# Shaping a minibinder for endoribonuclease YbeY

The target was endoribonuclease YbeY from Cyanophyceae: MANHELTVEVEVFGEAIAEVEAIAPATTWQTWLQTWLRQLAPTLSPIQAYELSLQFTTDAGIAALNRDFRQQDRPTDVLSFAGVDDTPLPLAVLATIPFNLGDLVISVETAQKQCDAHGHSLREELAWLAAHGLLHLLGWDHPDEAQLQAMWAMQRSLLASVGLSLPESAYVAETG

The starting design was a 63-residue minibinder: LLPGKDRFRLHVKDGTVRLVVRDKDGEWSYVNMGKMSPDEILRLRWEVAAYAFHEFGTIRVYA

Here is the predicted structure of the unmutated complex.
Amino acid sequence: MANHELTVEVEVFGEAIAEVEAIAPATTWQTWLQTWLRQLAPTLSPIQAYELSLQFTTDAGIAALNRDFRQQDRPTDVLSFAGVDDTPLPLAVLATIPFNLGDLVISVETAQKQCDAHGHSLREELAWLAAHGLLHLLGWDHPDEAQLQAMWAMQRSLLASVGLSLPESAYVAETG
Amino acid sequence: LLPGKDRFRLHVKDGTVRLVVRDKDGEWSYVNMGKMSPDEILRLRWEVAAYAFHEFGTIRVYA
């Protein structure tokens, strides 16, 4: 694997960005998401160049999106907005621009409640949610328990690649 | 907002906003929106996303 392979441009913004900057600045998100994409190795871009946006918002902000796009008028922890390529761009165009993976939106307020409940840091929780959202942008989904466990296992692997881990008891779905 | 458009994207630099679109022939173009406040950019971003979602089905949403 050459050092000049896969790259990603991450736009980090949102109403809650100031709080997040104190624990993980934009350069950290750039580094983490690039590391994760290199591990996941998608083949959507002929020039191995990707882009995505990461918005940190409030419960009110994400609830409005959840209502507008999913008809659920309540907060959630993360939303992923993935592009559907029904009409593929010509290769000549794809070779000139980064492939847009889409948008991630995280509620910092929900993340705080969840990390408090799980007993780990907000930094770890935000990383977990971003990894979850990234897998969705790449087409992963979890309609059943087995697929959820596979997705969580990949999320743990992604966090490990950047030196993070969650307590063993966090995000465990057990069937008897 | 032409029939057959299948990709919309905001490009933001230093508060200057361009709406980047691809037509059905694969040609890229943009509409210069000018300088916009952070709140205006946020609203426009999601209005464009909602339009793409409802009118063209070009976005899937996951939680």

The site centered on the target strand containing S80, F81 and A82, which paired with the binder's fourth strand. Beside it, the binder's helix covered a hydrophobic patch formed by target L65, F69, F81 and V105. Acidic target residues E11 and E51 and a target loop bearing L89 and I97 supplied further contacts.

All structures and outcomes here were predicted computationally and have not been tested experimentally. Each trial was made from, and compared with, the best design so far, and its replacements were kept only if it came out ahead.

## Trial 1: V21L/W46R

V21L/W46R was computed to be unfavorable. Binder W46 had covered the hydrophobic patch and hydrogen-bonded to target Q55, whereas binder V21 had no steady contact. The variant could not be placed reliably. A charge against the nonpolar patch was a plausible cause, though V21L may have contributed.

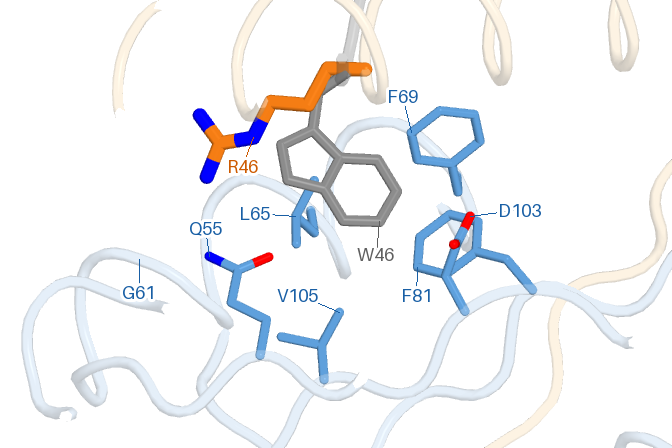
W46R, with the old side chain gray, the new one orange and target residues, including Q55, L65, F69 and F81, blue. Only one of the repeated predictions is pictured each time, with dashes for its possible hydrogen bonds; the discussion ignores those that don't recur across predictions.

## Trial 2: L42F/R60H

L42F/R60H came out far behind in the prediction. Binder L42, on the helix, had only grazed target F13, E15 and Q55. Binder R60 had paired backbones with target A82 and rested against target V84. The new binding mode was uncertain, and neither replacement could be singled out.

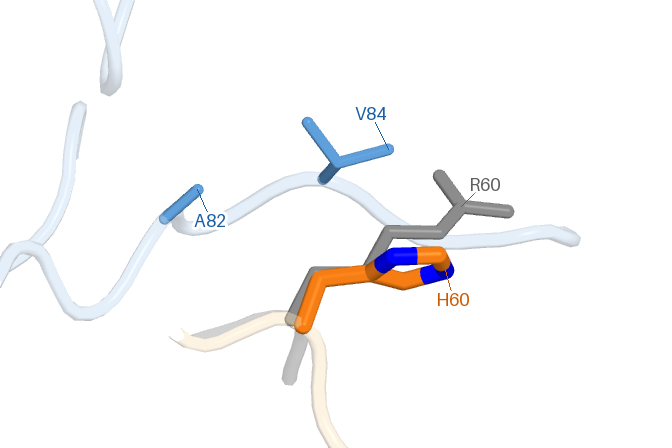
R60H beside target A82 and V84.

## Trial 3: D6I/R22Y/W28H/Y62Q

With D6I/R22Y/W28H/Y62Q, the design was less likely to bind, by the model. Binder Y62 had lain against target S80, A82, H136 and D141, while binder R22 and W28 had met target L89 and I97, respectively. No dependable complex emerged. Losing tyrosine's broad ring was one possible cause among several.

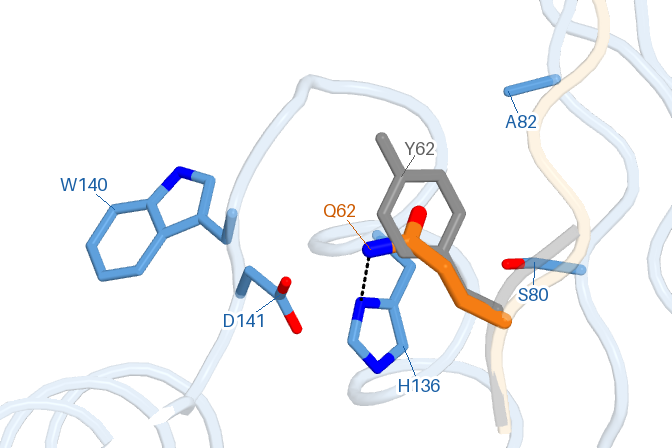
Y62Q with target S80, A82, H136, W140 and D141.

## Trial 4: R7N

R7N left predicted binding about the same and was not kept. On the binder's first strand, arginine had brushed target L89, and asparagine made no lasting contact. Binder W28 also lost its contact with target I97, suggesting that neither interaction mattered much.

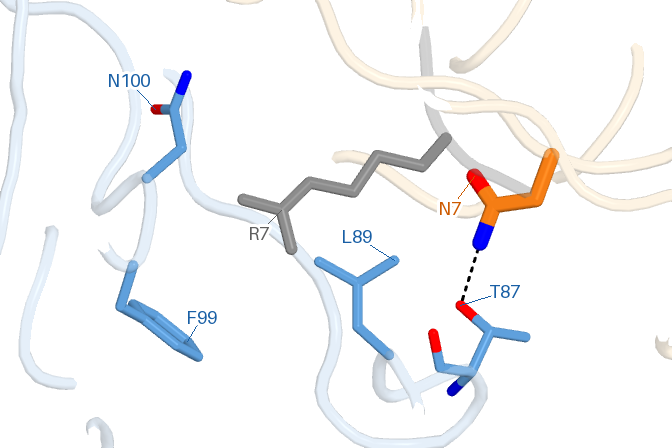
R7N near target T87, L89, F99 and N100.

## Trial 5: R9W/R60L

R9W/R60L was predicted to diminish binding. It removed two positive charges, including the one through which binder R9 had formed a salt bridge with target E51, and shortened the side chain beside target V84. Without a reliable structure, the cause remained open.

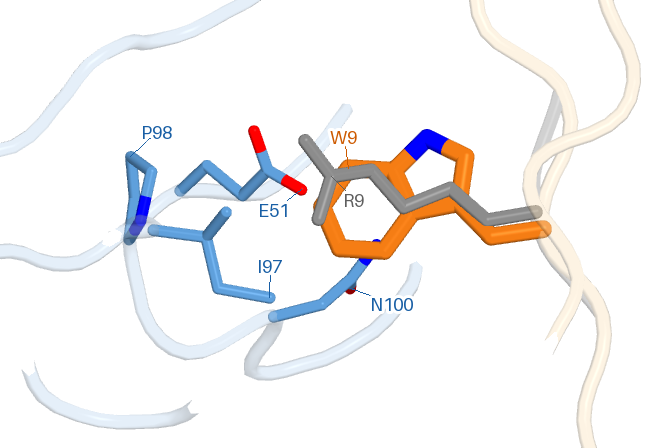
R9W, laid onto the earlier design's pose, with target E51, I97, P98 and N100.

## Trial 6: F53E

F53E was computed to be strongly unfavorable. From the binder's helix, F53 had rested against target F69, and the variant found no convincing placement. Glutamate probably failed because it put a charge, which prefers water, where two aromatic rings had met.

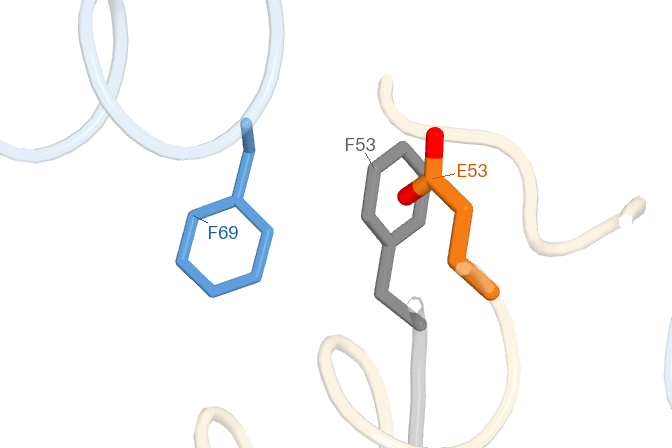
F53E beside target F69.

## Trial 7: D6Y

D6Y came out level in the prediction and was not carried forward. Neither side chain at this first-strand position touched the target consistently. Binder R7 gained a hydrogen bond to the backbone of target T87, without evident benefit.

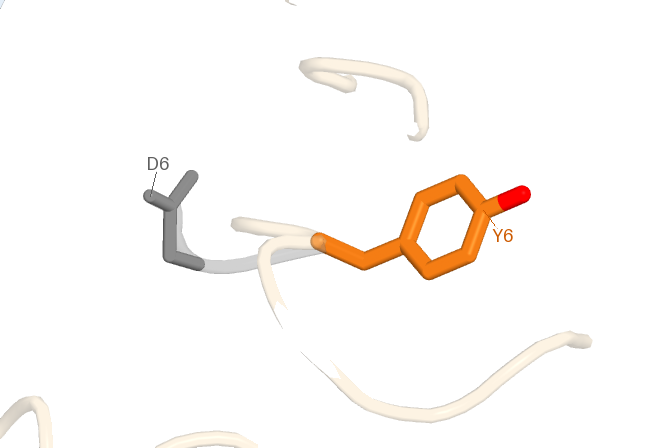
D6Y, with the old binder laid onto the new pose and no target residue close enough to draw.

## Trial 8: R7A/H54F/V61A/A63G

R7A/H54F/V61A/A63G made binding much less likely, by the model. Binder V61 had nestled against target F69, R70 and F81, while the other replaced residues had touched lightly at most. The variant's position was unresolved. Trimming valine and making the terminus more flexible may together have loosened the fourth strand.

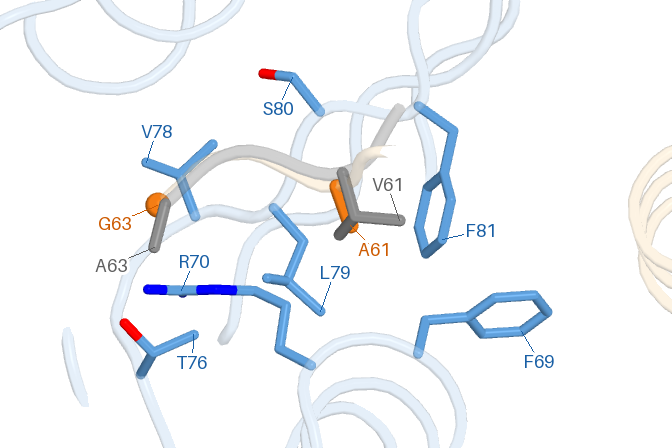
A63G and V61A with target residues including F69, R70, V78 and F81.

## Trial 9: R22V

R22V was predicted to diminish binding sharply. Binder R22 had reached from the second strand to target L89. The variant gave no trustworthy complex, but short, branched valine probably could not supply the reach of arginine's long side chain.

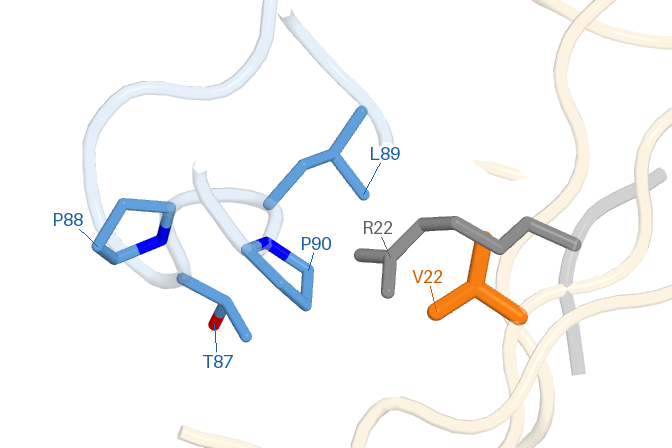
R22V near target T87, P88, L89 and P90.

## Trial 10: G57N

G57N came out behind in the prediction. Binder G57, in the loop before the fourth strand, had only skimmed target V84, and the variant's placement was uncertain, so contacts explained little. The loop may need backbone angles that glycine adopts most easily.

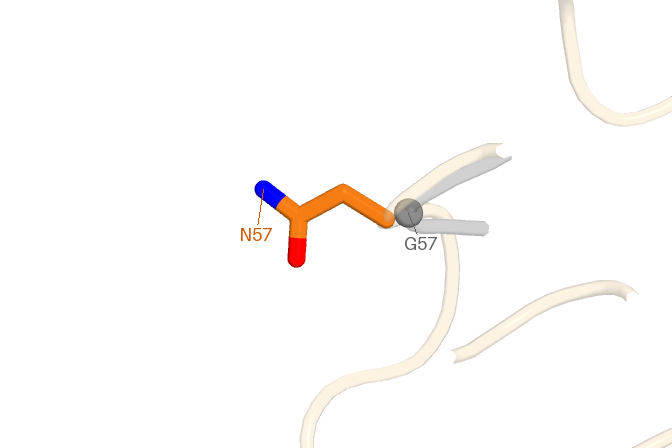
G57N, with no target residue close enough to draw.

## Trial 11: W28Y/G57F

W28Y/G57F was computed to be highly unfavorable. It shrank the binder's third-strand ring that had touched target I97 and put a bulky ring in place of the loop glycine. No clear pose resulted. Loop strain would agree with trial 10, although W28Y could have shared responsibility.

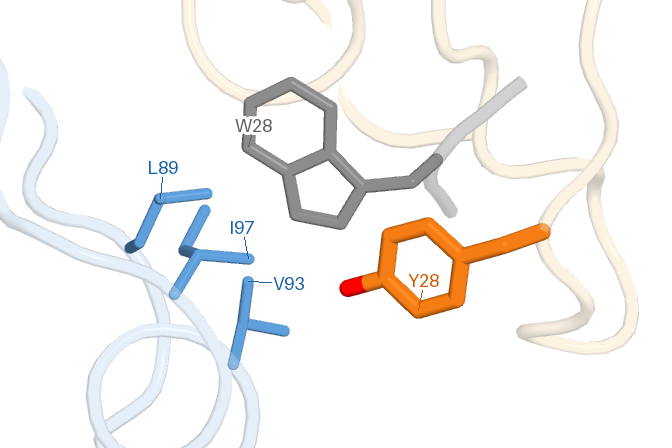
W28Y near target L89, V93 and I97.

## Trial 12: D6Y/R45M/W46L/F53V

By the model, D6Y/R45M/W46L/F53V was far less likely to bind. Binder R45 had formed a salt bridge with target E11, which methionine cannot make, and binder W46 and F53 had covered the hydrophobic patch. The variant could not be positioned confidently. Since D6Y alone had been neutral, the helix replacements were the likelier causes.

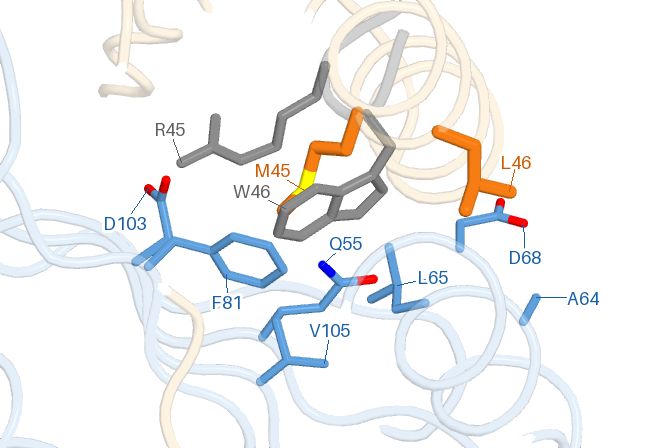
W46L and R45M with target residues including Q55, L65, F81 and D103.

## Trial 13: L42E/A49I

L42E/A49I came out far ahead in the prediction and displaced the starting design as the best design so far. Binder A49 had scarcely reached target F69, whereas I49 fitted against target F69, F81 and D103, plausibly filling spare room beneath the helix. Binder E42 settled against target F13.

The pose also shifted. The binder's first strand gained contacts with target D85, N100 and E51, while binder R9 lost its salt bridge to target E51 and binder W28 left target I97. Neither replacement was tested alone.

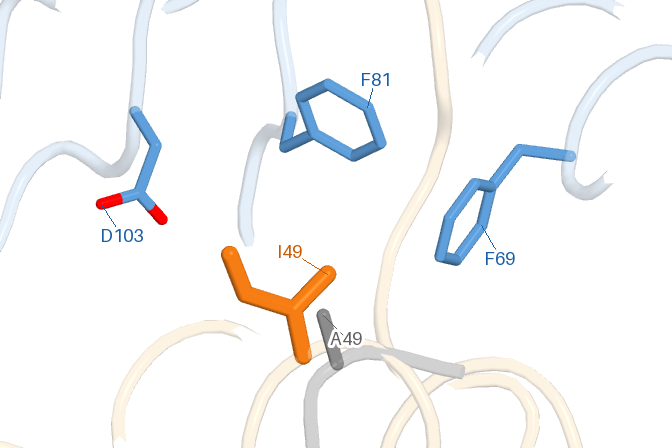
A49I with target F69, F81 and D103.

## Trial 14: Y30I

Y30I was predicted to boost binding and was carried forward. On the binder's third strand, tyrosine had hydrogen-bonded to target T96, which isoleucine only brushed. The contacts did not explain the gain, though isoleucine's preference for strands may have helped.

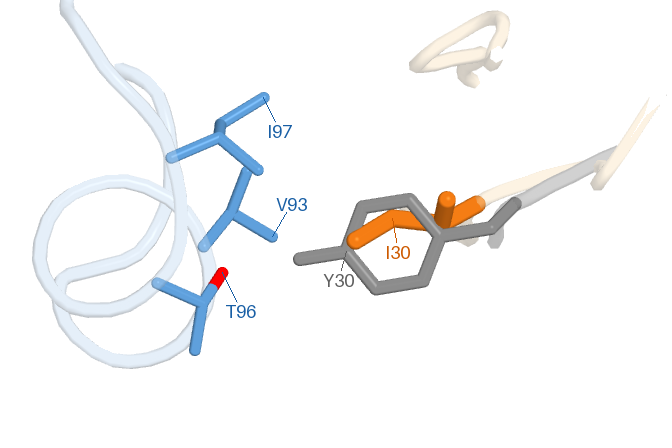
Y30I near target V93, T96 and I97.

## Trial 15: R18A/E42D/R45Y/A63K

R18A/E42D/R45Y/A63K was computed to be very unfavorable. In the best design so far, binder R45 formed salt bridges with target E11 and D103, and the backbone of binder A63 hydrogen-bonded to target H136. The variant lacked a credible pose. Removing the positive charge between two acids was a reasonable suspect, but was not isolated.

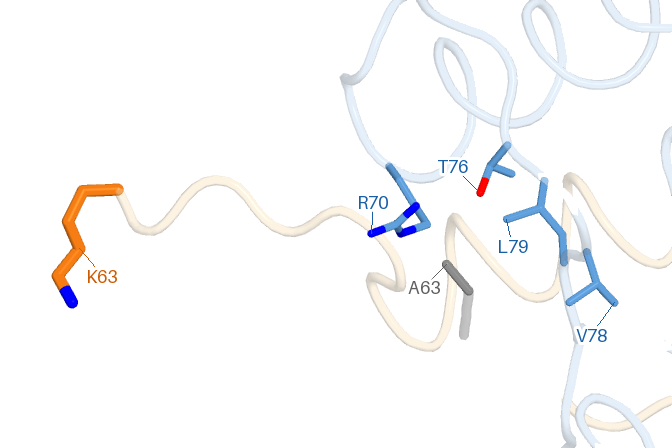
A63K, laid onto the earlier design's pose, with target R70, T76, V78 and L79.

## Trial 16: K13A/V20I/W28M/A63L

K13A/V20I/W28M/A63L fell far behind in the prediction. Binder L63 gained packing against target R70 and T76, and its backbone hydrogen-bonded to target H132 and H142 as well as H136. Binder M28 retained contact with target L89 and P90. However, the salt bridge from binder K13 to target E9 vanished, and binder I20 touched target I97 less closely than valine had. These losses may have outweighed the added terminal contacts.

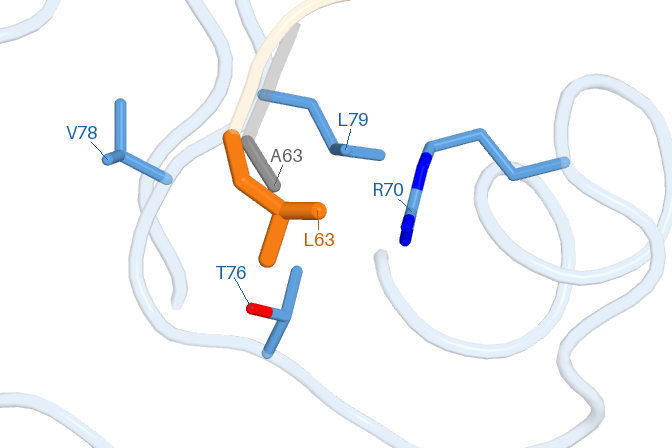
A63L with target R70, T76, V78 and L79.

## Trial 17: R9F/V20F

A large drop in binding was predicted for R9F/V20F. Binder F9 still touched target L89 but lacked the salt bridge that R9 had by then formed with target D85. Binder F20 contacted target V93 and I97. Binder L10 and H11 lost their hydrogen bonds to target N100 and E51, respectively, suggesting that the added bulk displaced the first strand.

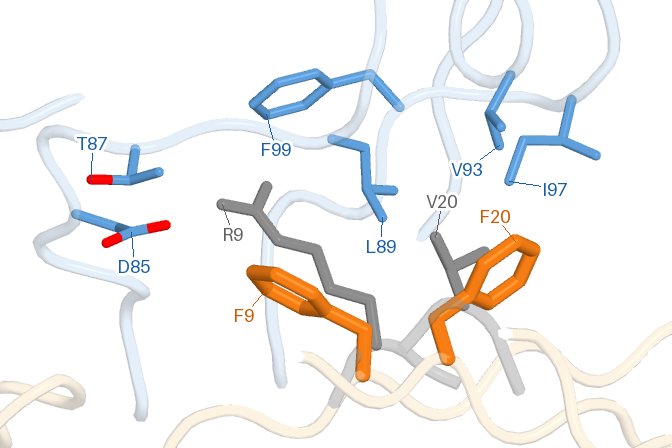
R9F and V20F with target residues including D85, L89, V93 and I97.

## Trial 18: R9S/L10M/I41R/F56L

R9S/L10M/I41R/F56L was computed to be favorable and was kept. On the binder's helix, R41 formed a salt bridge with target E11, which isoleucine had merely grazed, while position 56 still made no steady contact. Binder S9 gave up the bridge to target D85, but binder M10 preserved the backbone hydrogen bond to target N100, and binder H11 gained a hydrogen bond to the backbone of target P98. The new charge pair and a better-seated first strand may both have contributed.

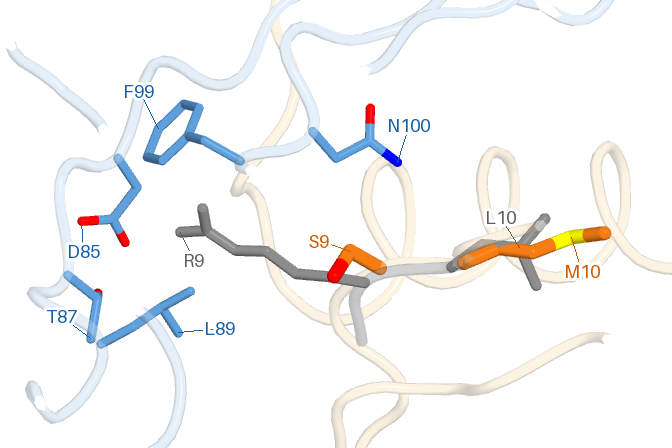
R9S and L10M with target residues including D85, L89 and N100.

## What YbeY wants from a binder

The best design overall combined R9S/L10M/Y30I/I41R/L42E/A49I/F56L and came out far ahead of the start in the prediction: LLPGKDRFSMHVKDGTVRLVVRDKDGEWSIVNMGKMSPDERERLRWEVIAYAFHELGTIRVYA

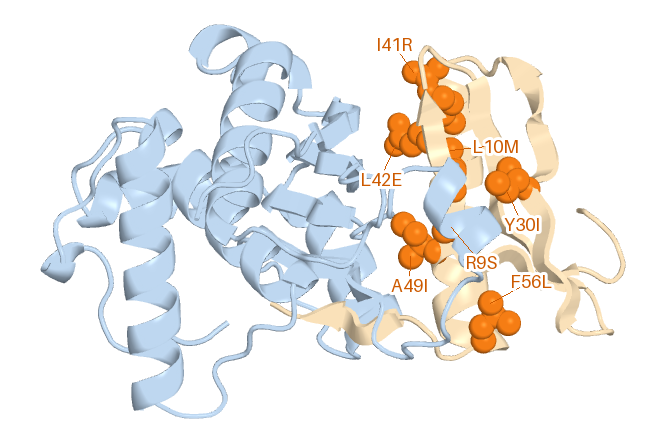
The final complex, with the target pale blue, the binder pale orange and side chains that differ from the start as orange spheres.

The predictions favored large nonpolar side chains on the binder's helix, W46, I49 and F53, over the patch around target F69 and F81. Alongside them, binder T58, R60 and Y62 paired backbones with target V84, A82 and S80, while nonpolar binder I59 and V61 covered target F81 and the ring of binder Y62 met target H136.

Around this core, they favored positive binder residues facing acids: K13 opposite target E9, R41 opposite target E11, and R45 between target E11 and D103. They also favored a first strand hydrogen-bonded to target E51 and N100, and nonpolar binder V20, W28 and I30 against the target loop from L89 to I97.

The clearest things to avoid in the binder, each tested alone, were an acid at position 53, a short branched side chain at 22, and asparagine in place of G57. Combined replacements argued more tentatively against changing binder R45, W46 or R60, or placing large rings at 9 and 20. Extra contacts did not by themselves ensure better predicted binding.